# A nanobody against a DUF4242 domain-containing protein

The target was a DUF4242 domain-containing protein from Alphaproteobacteria.

Target sequence: MTSEDPLYVPKTGCRMFKVCVYNAEVRELVKSNRSHGLFDDDWAEVHCQQVCASDEGEARQMAEKRYPAKDGFVVSEITALAFTE

Starting nanobody, numbered sequentially along the chain: QVQLQESGGGLVQAGGSLRLSCAASGSDFSYAMLGWYRQAPGKQRELVAAITRYDETDYANSVKGRFTISRDNAANTVYLQMNSLKPEDTAVYYCNVDSVGSPGSPSNYWGQGTQVTVSS

Predicted structure:
Amino acid sequence: MTSEDPLYVPKTGCRMFKVCVYNAEVRELVKSNRSHGLFDDDWAEVHCQQVCASDEGEARQMAEKRYPAKDGFVVSEITALAFTE
Amino acid sequence: QVQLQESGGGLVQAGGSLRLSCAASGSDFSYAMLGWYRQAPGKQRELVAAITRYDETDYANSVKGRFTISRDNAANTVYLQMNSLKPEDTAVYYCNVDSVGSPGSPSNYWGQGTQVTVSS
Repeated sequence: MTSEDPLYVPKTGCRMFKVCVYNAEVRELVKSNRSHGLFDDDWAEVHCQQVCASDEGEARQMAEKRYPAKDGFVVSEITALAFTE
Repeated sequence: QVQLQESGGGLVQAGGSLRLSCAASGSDFSYAMLGWYRQAPGKQRELVAAITRYDETDYANSVKGRFTISRDNAANTVYLQMNSLKPEDTAVYYCNVDSVGSPGSPSNYWGQGTQVTVSS
């Protein structure tokens, strides 16, 4: 458990966004009582983290690079956090 | 647990080149996002280059066209080729392994750092 996730490293002048992700392939496998070979079953549930980005588009690109759709990941929410423009 | 061993840093004249290597031991390397970060004295750590498992790359604007990140999954190694070095590139360089196998528990590992010093 660490706060040093690369997506949370601040840049000067960045805004903070809440980014929520789950894995749809894991979710489908868990329904069939099976496990994904690469990703824990807990990825069937939504997990959120904060990212520092200039705008929502950049926050989405950062999340999609870390959690590629090709691997089954779905970005279910991106929300600008208050007090960081 | 992932262990990271960095090499290739040192003193070089401006305009020179260095190649940094970071060897990782661990099962998550081929599925990880890999990166190089740097930190100069009195400054915050900044992203230099990142590479996804699909070989998609991203670079800080200050190094585009001069630095190249690459990965060798068979060797569990990430590289940073640094060309046309400038005094402003002087920093401690850290490799980073960011594995997303488990949600909420970061599999985010850092090397000890290697000093790069570019003399004018």

All structures and binding effects described here were computed, not measured.

## Charged contacts and CDR3 packing

Trial 1 made four swaps in the nanobody, Tyr31→Arg, Asp58→Lys, Asp98→Tyr and Ser102→Gly, and gave a far poorer predicted binder. Originally, Tyr31 lay against target Leu38, Ser102 hydrogen-bonded to target Asp40, and Asp58 and Asp98 formed salt bridges with target Lys65 and Arg66. The variant could not be placed reliably. Removing both acids probably hurt, although no single swap could be blamed.

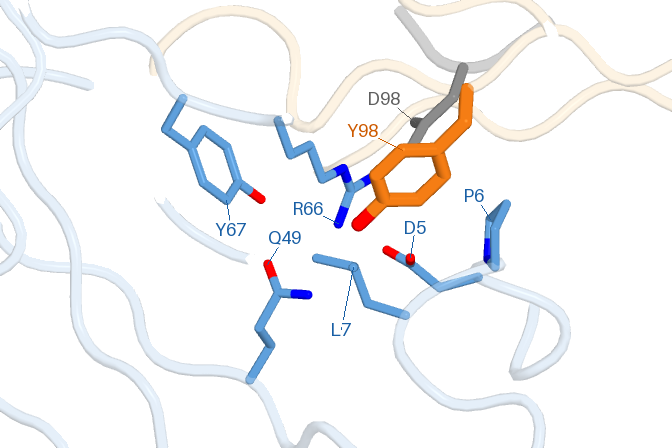
Asp98→Tyr overlaid on the earlier pose near target Pro6 and Arg66, with the old side chain gray, the new one orange and target residues blue. Throughout, dashed lines are the polar contacts of just the one model drawn; the text counts only contacts that most of the models share.

Trial 2 tested Asp58→Asn alone, in CDR2, and it ranked worse, with an uncertain pose. Asparagine resembles aspartate in size but lacks its charge, suggesting that the attraction to target Lys65 helped hold the starting design.

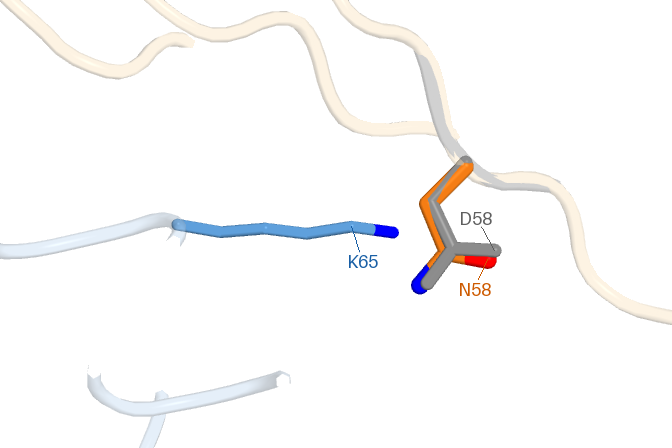
Asp58→Asn overlaid on the earlier pose beside target Lys65.

Pro103→Tyr, in trial 3, produced a poorer predicted binder. This CDR3 proline had nestled against target Asp42, Trp43 and His47, whereas the variant found no dependable position. Proline is compact and restricts the backbone, and tyrosine may have sacrificed both the fit and the loop's shape.

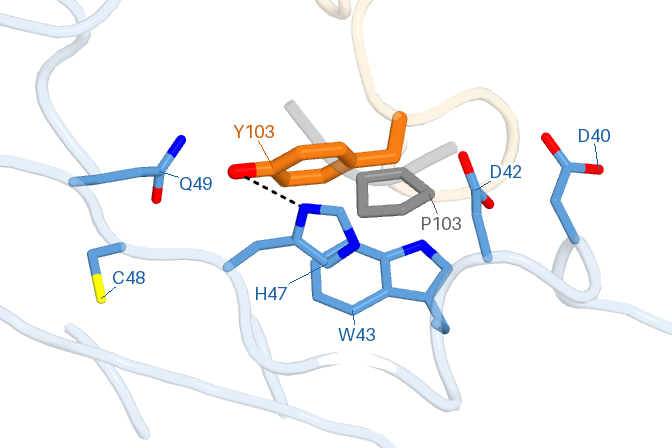
Pro103→Tyr near target Asp42, Trp43 and His47.

In trial 4, Val100→Leu ranked worse. The CDR3 valine had rested on target Arg66, Tyr67 and Phe73 while its backbone hydrogen-bonded to target Trp43. Leucine is also hydrophobic, but it is longer and branches farther from the backbone. The pose became uncertain, perhaps because this site was sensitive to shape.

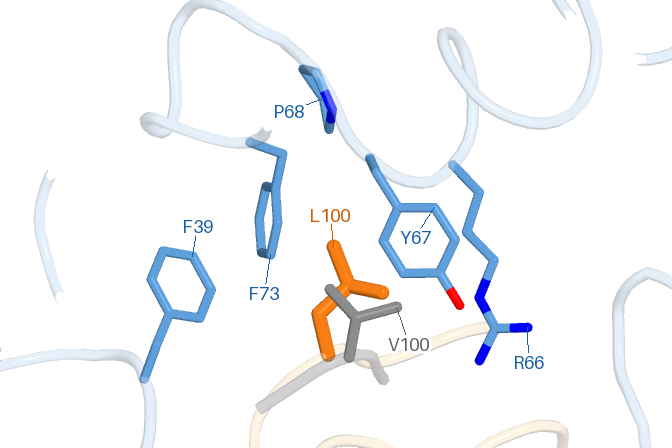
Val100→Leu among target Arg66, Tyr67 and Phe73.

## CDR2 and the target's Lys70 and Asp71

Trial 5 reversed a charge with Arg53→Asp, and the result was a poorer predicted binder. The arginine had lain against target Asp71 and formed a salt bridge with it. No clear pose emerged for the variant, but an aspartate there would be expected to replace attraction with repulsion.

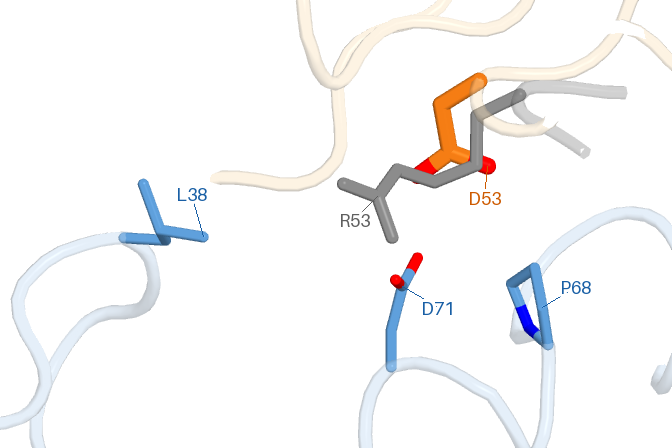
Arg53→Asp near target Pro68 and Asp71.

Glu56→Gly ranked far worse in trial 6 and left the binding position unresolved. The glutamate had only grazed target Lys70, so its contacts did not explain so large an effect. Glycine may have loosened CDR2, or the lost charge may have mattered at a distance.

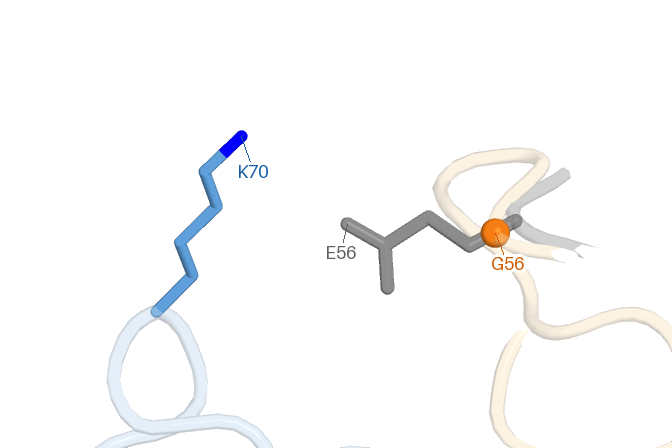
Glu56→Gly beside target Lys70.

Trial 7 combined Tyr54→His, Thr57→Ser, Pro103→Phe and Asn108→Glu, yielding a far poorer predicted binder. Tyr54 had covered target Pro68, Lys70 and Asp71 and hydrogen-bonded to the last. Asn108 had touched target Pro6, while Thr57 had no lasting contact. Without a reliable pose the effects could not be separated, though the aromatic ring at 103 echoed trial 3.

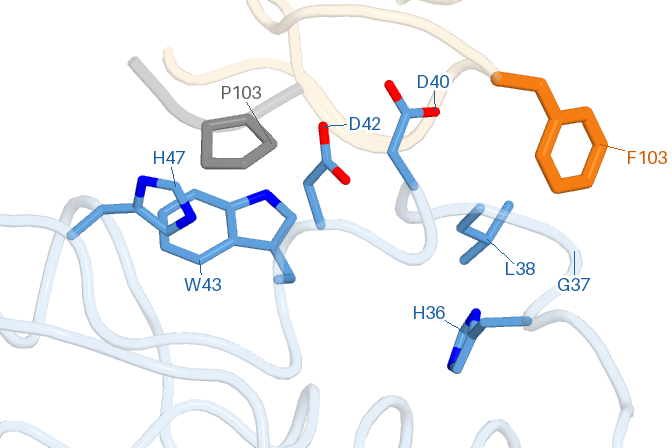
Pro103→Phe overlaid on the earlier pose near target Asp42, Trp43 and His47.

## CDR3 between the target's Arg66 and Asp40

In trial 8, Asp98→Asn ranked worse. The aspartate had sat against target Pro6 and Arg66, forming a salt bridge with the arginine. The neutral amide left the pose in doubt despite its similar size, which pointed to charge as the useful property.

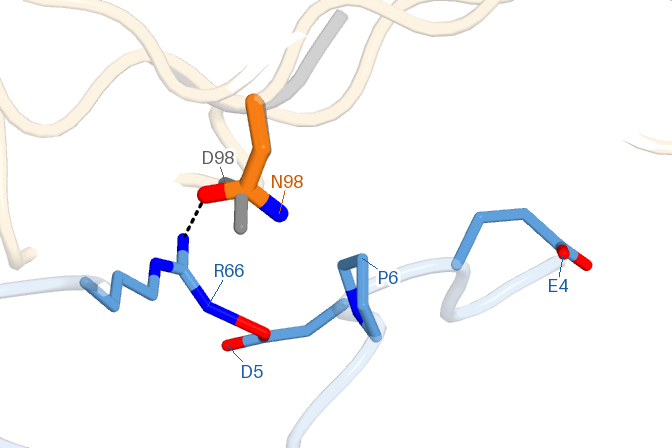
Asp98→Asn near target Pro6 and Arg66.

Trial 9 introduced Gly101→Tyr and gave a better predicted binder. The glycine had used only its backbone, hydrogen-bonding to target Trp43 and to the backbone of target Asp40. Tyrosine kept those bonds and added packing against target Leu38, Phe39 and Asp40. Covering this largely hydrophobic patch apparently outweighed the loss of the hydrogen bond from nanobody Ser102 to target Asp40. This variant replaced the starting design as the running best.

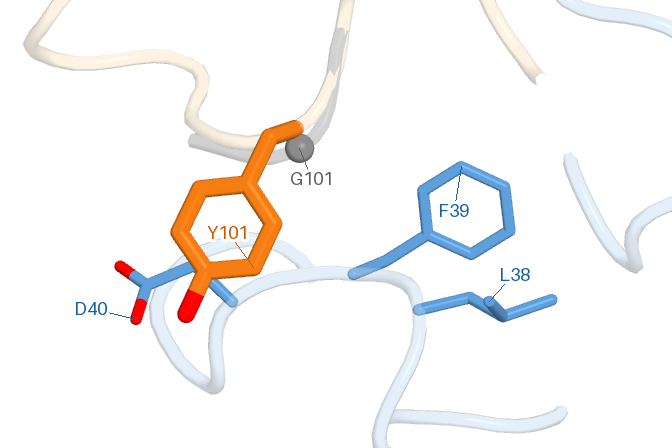
Gly101→Tyr beside target Leu38, Phe39 and Asp40.

## Around the target's Lys65 and Arg66

Trial 10 paired Asp28→Ile in CDR1 with Thr52→Arg in CDR2, and the pair ranked better. Neither residue at 28 made a steady contact, and both residues at 52 merely brushed target Lys65, so direct contacts did not account for the gain.

The nanobody did, however, shift on the target. Its Ser30 hydrogen-bonded to the backbone of target Leu38, Ala32 settled against target Arg66, and Glu56 took over from Asp58 as the salt-bridge partner of target Lys65. Asp98 packed less against target Arg66 but kept its salt bridge. The new seating may have been the benefit, and both swaps were carried forward.

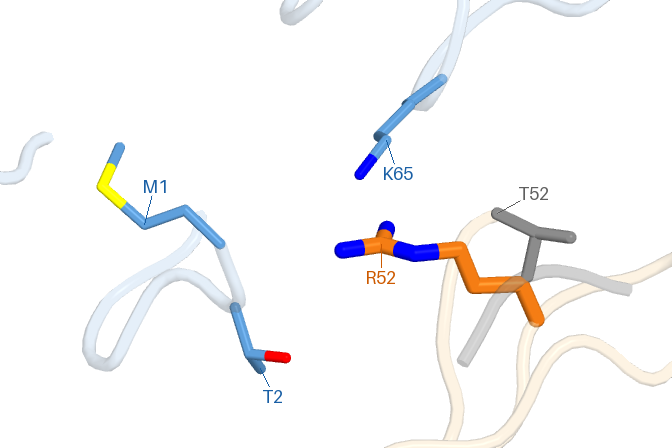
Thr52→Arg near target Met1, Thr2 and Lys65.

Ala32→Ser, in trial 11, ranked about the same. Serine preserved the packing on target Arg66 and added a hydrogen bond to that residue's backbone. A hydroxyl must give up bonds to water to make such a contact, which may explain the lack of net gain. The running best kept alanine.

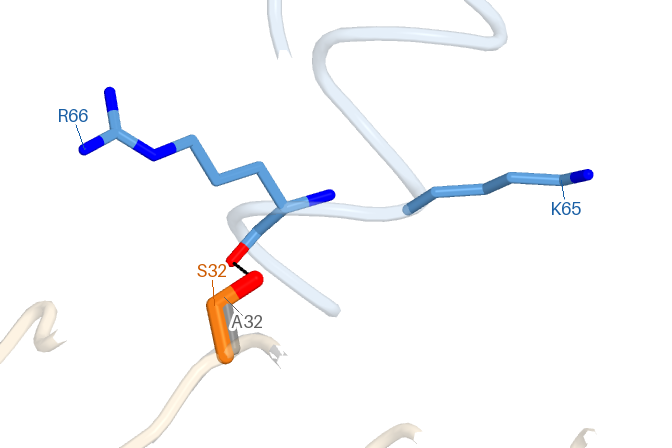
Ala32→Ser beside target Lys65 and Arg66.

In trial 12, Asp98→Gln with Val100→Tyr made a far poorer predicted binder. The aspartate had paired with target Arg66, and the valine had fitted against target Phe39, Arg66 and Tyr67. The variant had no trustworthy pose. Lost charge and added bulk could both have contributed, as trials 8 and 4 suggested.

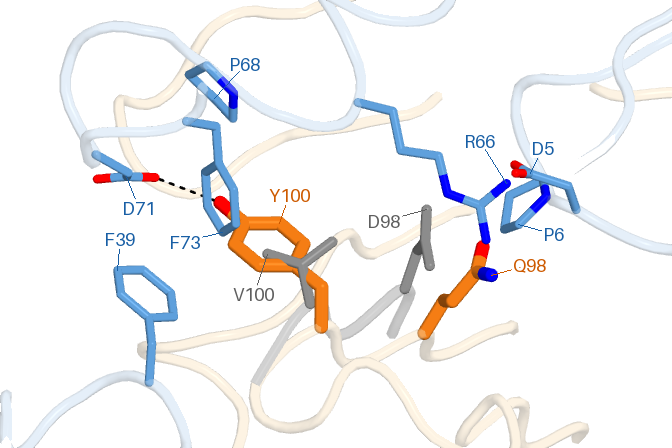
Asp98→Gln and Val100→Tyr near target Phe39, Arg66 and Phe73.

Trial 13 brought together Ala32→Ser, Ser99→Asp, Gly104→Arg and Ser105→Gly, and ranked better. Where Gly104 had made no steady contact, arginine formed a salt bridge with target Asp42 and lay against target His47. Ser32 again bonded to the backbone of target Arg66. Asp99 lost the serine's faint touch on that arginine, and position 105 stayed out of contact.

The pose shifted too, giving Tyr101 an additional hydrogen bond to target Asp40, while Ser30 lost its bond to target Leu38 and Val100 left target Phe39. Arg104 was a plausible source of the gain, but it was never tested alone. All four swaps entered the running best.

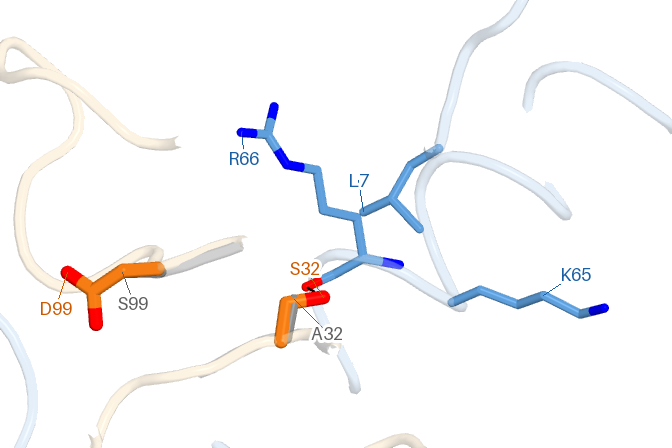
Ala32→Ser and Ser99→Asp near target Leu7, Lys65 and Arg66.

## The flanks of CDR1 and CDR3

Trial 14, Asn96→Ser, left the ranking essentially unchanged. The asparagine, at the base of CDR3, had only skimmed target Pro6, and the shorter serine made no persistent contact. That touch seemed to contribute little, and the swap was not kept.

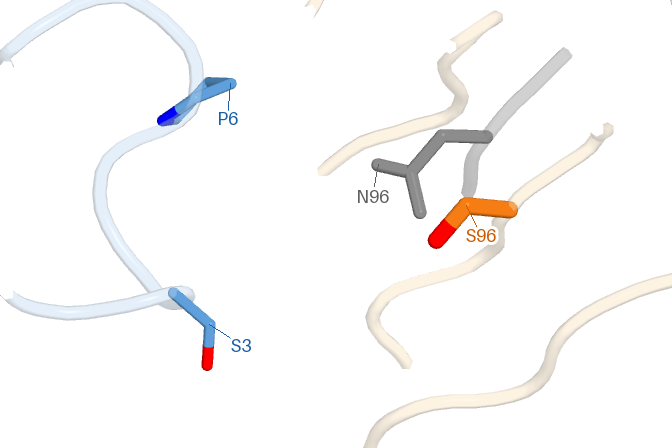
Asn96→Ser near target Ser3 and Pro6.

Ser32→Trp and Pro103→Val together ranked far worse in trial 15, with no convincing pose. Ser32 had sat close against target Arg66, where tryptophan may have been too large. Valine is small, but it may not have reproduced the proline's rigid fit against target Asp42, Trp43 and His47.

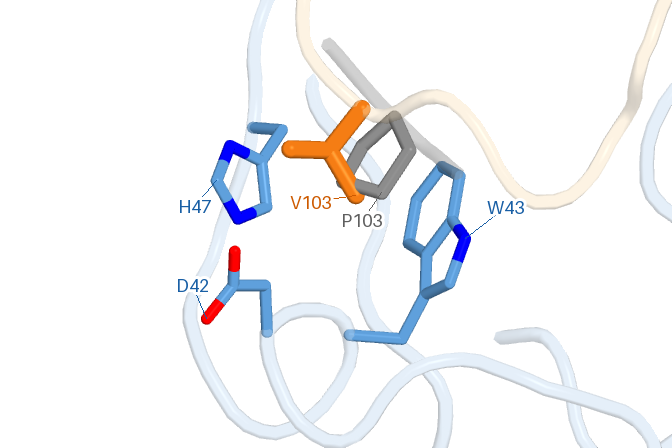
Pro103→Val near target Asp42, Trp43 and His47.

Trial 16 combined Phe29→Met with Ser32→Trp and gave a far poorer predicted binder. Phe29 had lightly touched target Leu38, and Ser32 had bonded to target Arg66, but neither replacement held a contact. Ser30 also came away from target Phe39, and Tyr101 lost a hydrogen bond to target Asp40. A new salt bridge from Glu56 to target Lys70 evidently did not compensate. Trp32 was common to this trial and the previous one, making its bulk a suspect, though never an isolated one.

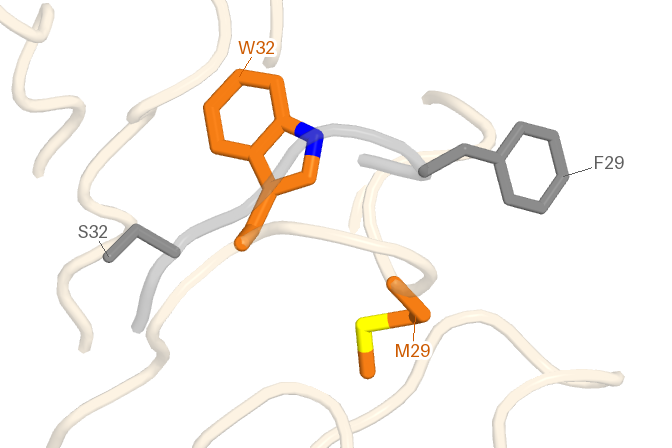
Ser32→Trp and Phe29→Met, with the old binder overlaid on the new pose and no target residue close enough to draw.

## CDR3 along the target's Asp40 and Trp43

In trial 17, Ser102→Pro ranked far worse and could not be placed with confidence. The serine had made only glancing contact with target Asp40 and Trp43, too little to explain the drop. Proline may instead have distorted the loop next to Tyr101, whose backbone bonded to those same residues.

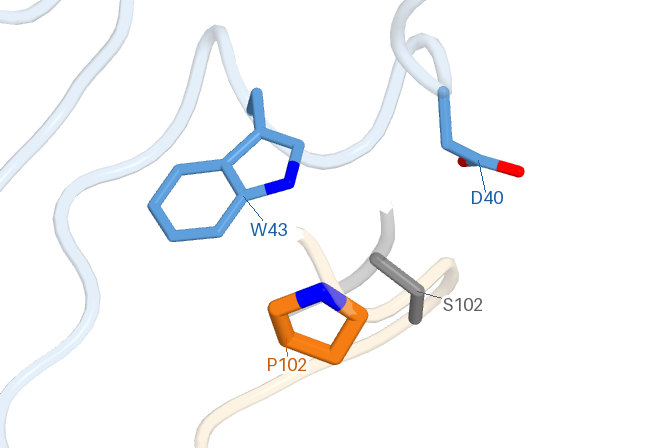
Ser102→Pro beside target Asp40 and Trp43.

Trial 18 applied Ser30→Arg, Tyr54→Met, Asp98→Ile and Pro103→Trp, producing a far poorer predicted binder with no settled pose. The swaps disturbed Ser30 at target Phe39, Tyr54 at target Asp71, Asp98 at target Arg66 and Pro103 at target Trp43. Isoleucine also removed a like charge near target Asp5, but any relief was apparently outweighed by the combined losses.

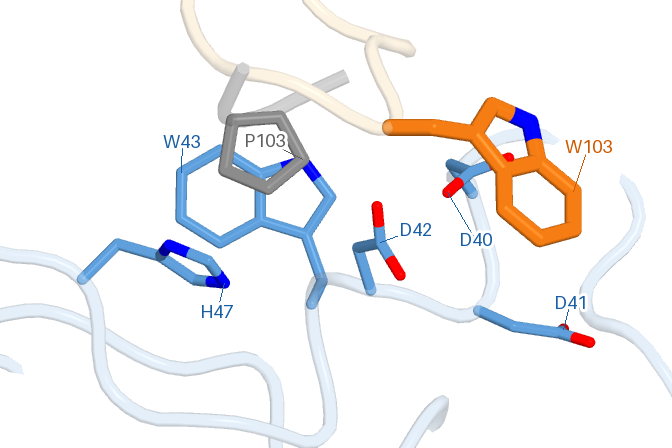
Pro103→Trp overlaid on the earlier pose near target Asp42, Trp43 and His47.

Trial 19 made the swaps Arg52→Thr, Val100→Ile, Tyr101→Arg and Asn108→Asp, and ranked worse. Ile100 added contacts with target Phe39 and Phe73. Arg101 kept the backbone bonds and the contact with target Leu38, but lost the tyrosine's packing on target Phe39 and Asp40 and its extra hydrogen bond. Thr52 scarcely reached target Lys65, where arginine had by then packed, and Asp108 let go of target Pro6.

As the pose shifted, the starting contacts of nanobody Tyr31, Asp58 and Ser102 returned, while Ser30 and Ser32 lost their packing. Losing the aromatic ring at 101 may have mattered, but the swaps could not be judged separately.

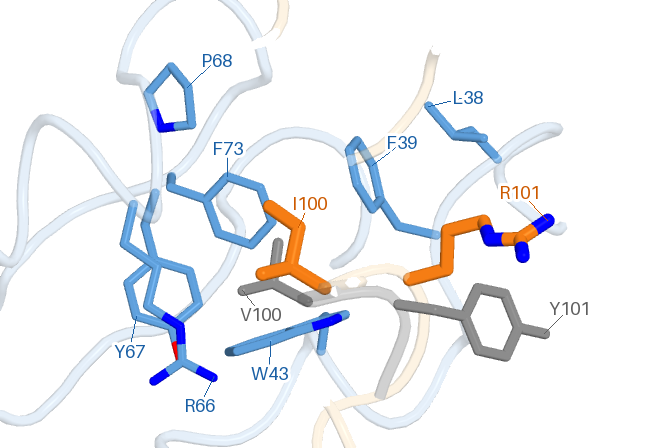
Val100→Ile and Tyr101→Arg near target Leu38, Phe39, Trp43 and Phe73.

## The whole interface

The best design overall came from trial 13 and carried Asp28→Ile, Ala32→Ser, Thr52→Arg, Ser99→Asp, Gly101→Tyr, Gly104→Arg and Ser105→Gly. It was a far better predicted binder than the start, with a confidently modelled interface.

Final sequence: QVQLQESGGGLVQAGGSLRLSCAASGSIFSYSMLGWYRQAPGKQRELVAAIRRYDETDYANSVKGRFTISRDNAANTVYLQMNSLKPEDTAVYYCNVDDVYSPRGPSNYWGQGTQVTVSS

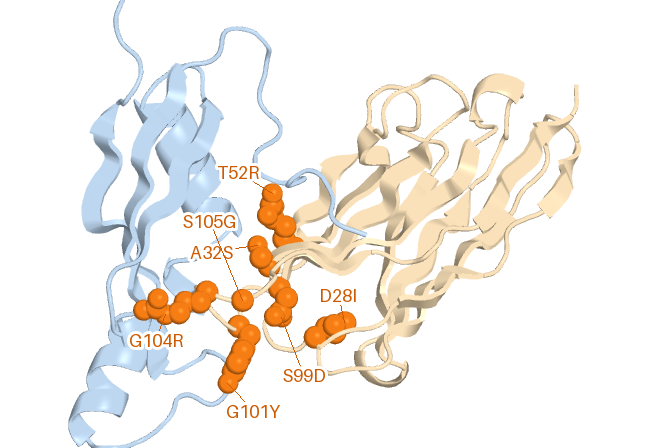
The final complex, with the target pale blue, the binder pale orange and side chains that differ from the start shown as orange spheres.

## What the target wants from a binder

The predictions favored a CDR3 with an acid at 98 for target Arg66, a compact hydrophobic residue at 100 against target Arg66 and Tyr67, and proline at 103 against target Trp43. Tyrosine at 101, covering target Leu38 to Asp40, was the only swap to improve the ranking by itself. Arginine at 104 suited target Asp42, though it was tested only in combination.

In CDR2, they favored Arg53 and Tyr54 facing target Asp71, and an acid within reach of target Lys65, supplied first by Asp58 and later by Glu56. Small residues fitted at 32 in CDR1, while Met33, Tyr37 and Asn108 covered target Pro6.

The changes to avoid, by these predictions, were removing or reversing the paired charges, lengthening the side chain at 100, replacing Pro103, and putting glycine at 56, proline at 102 or, probably, tryptophan at 32.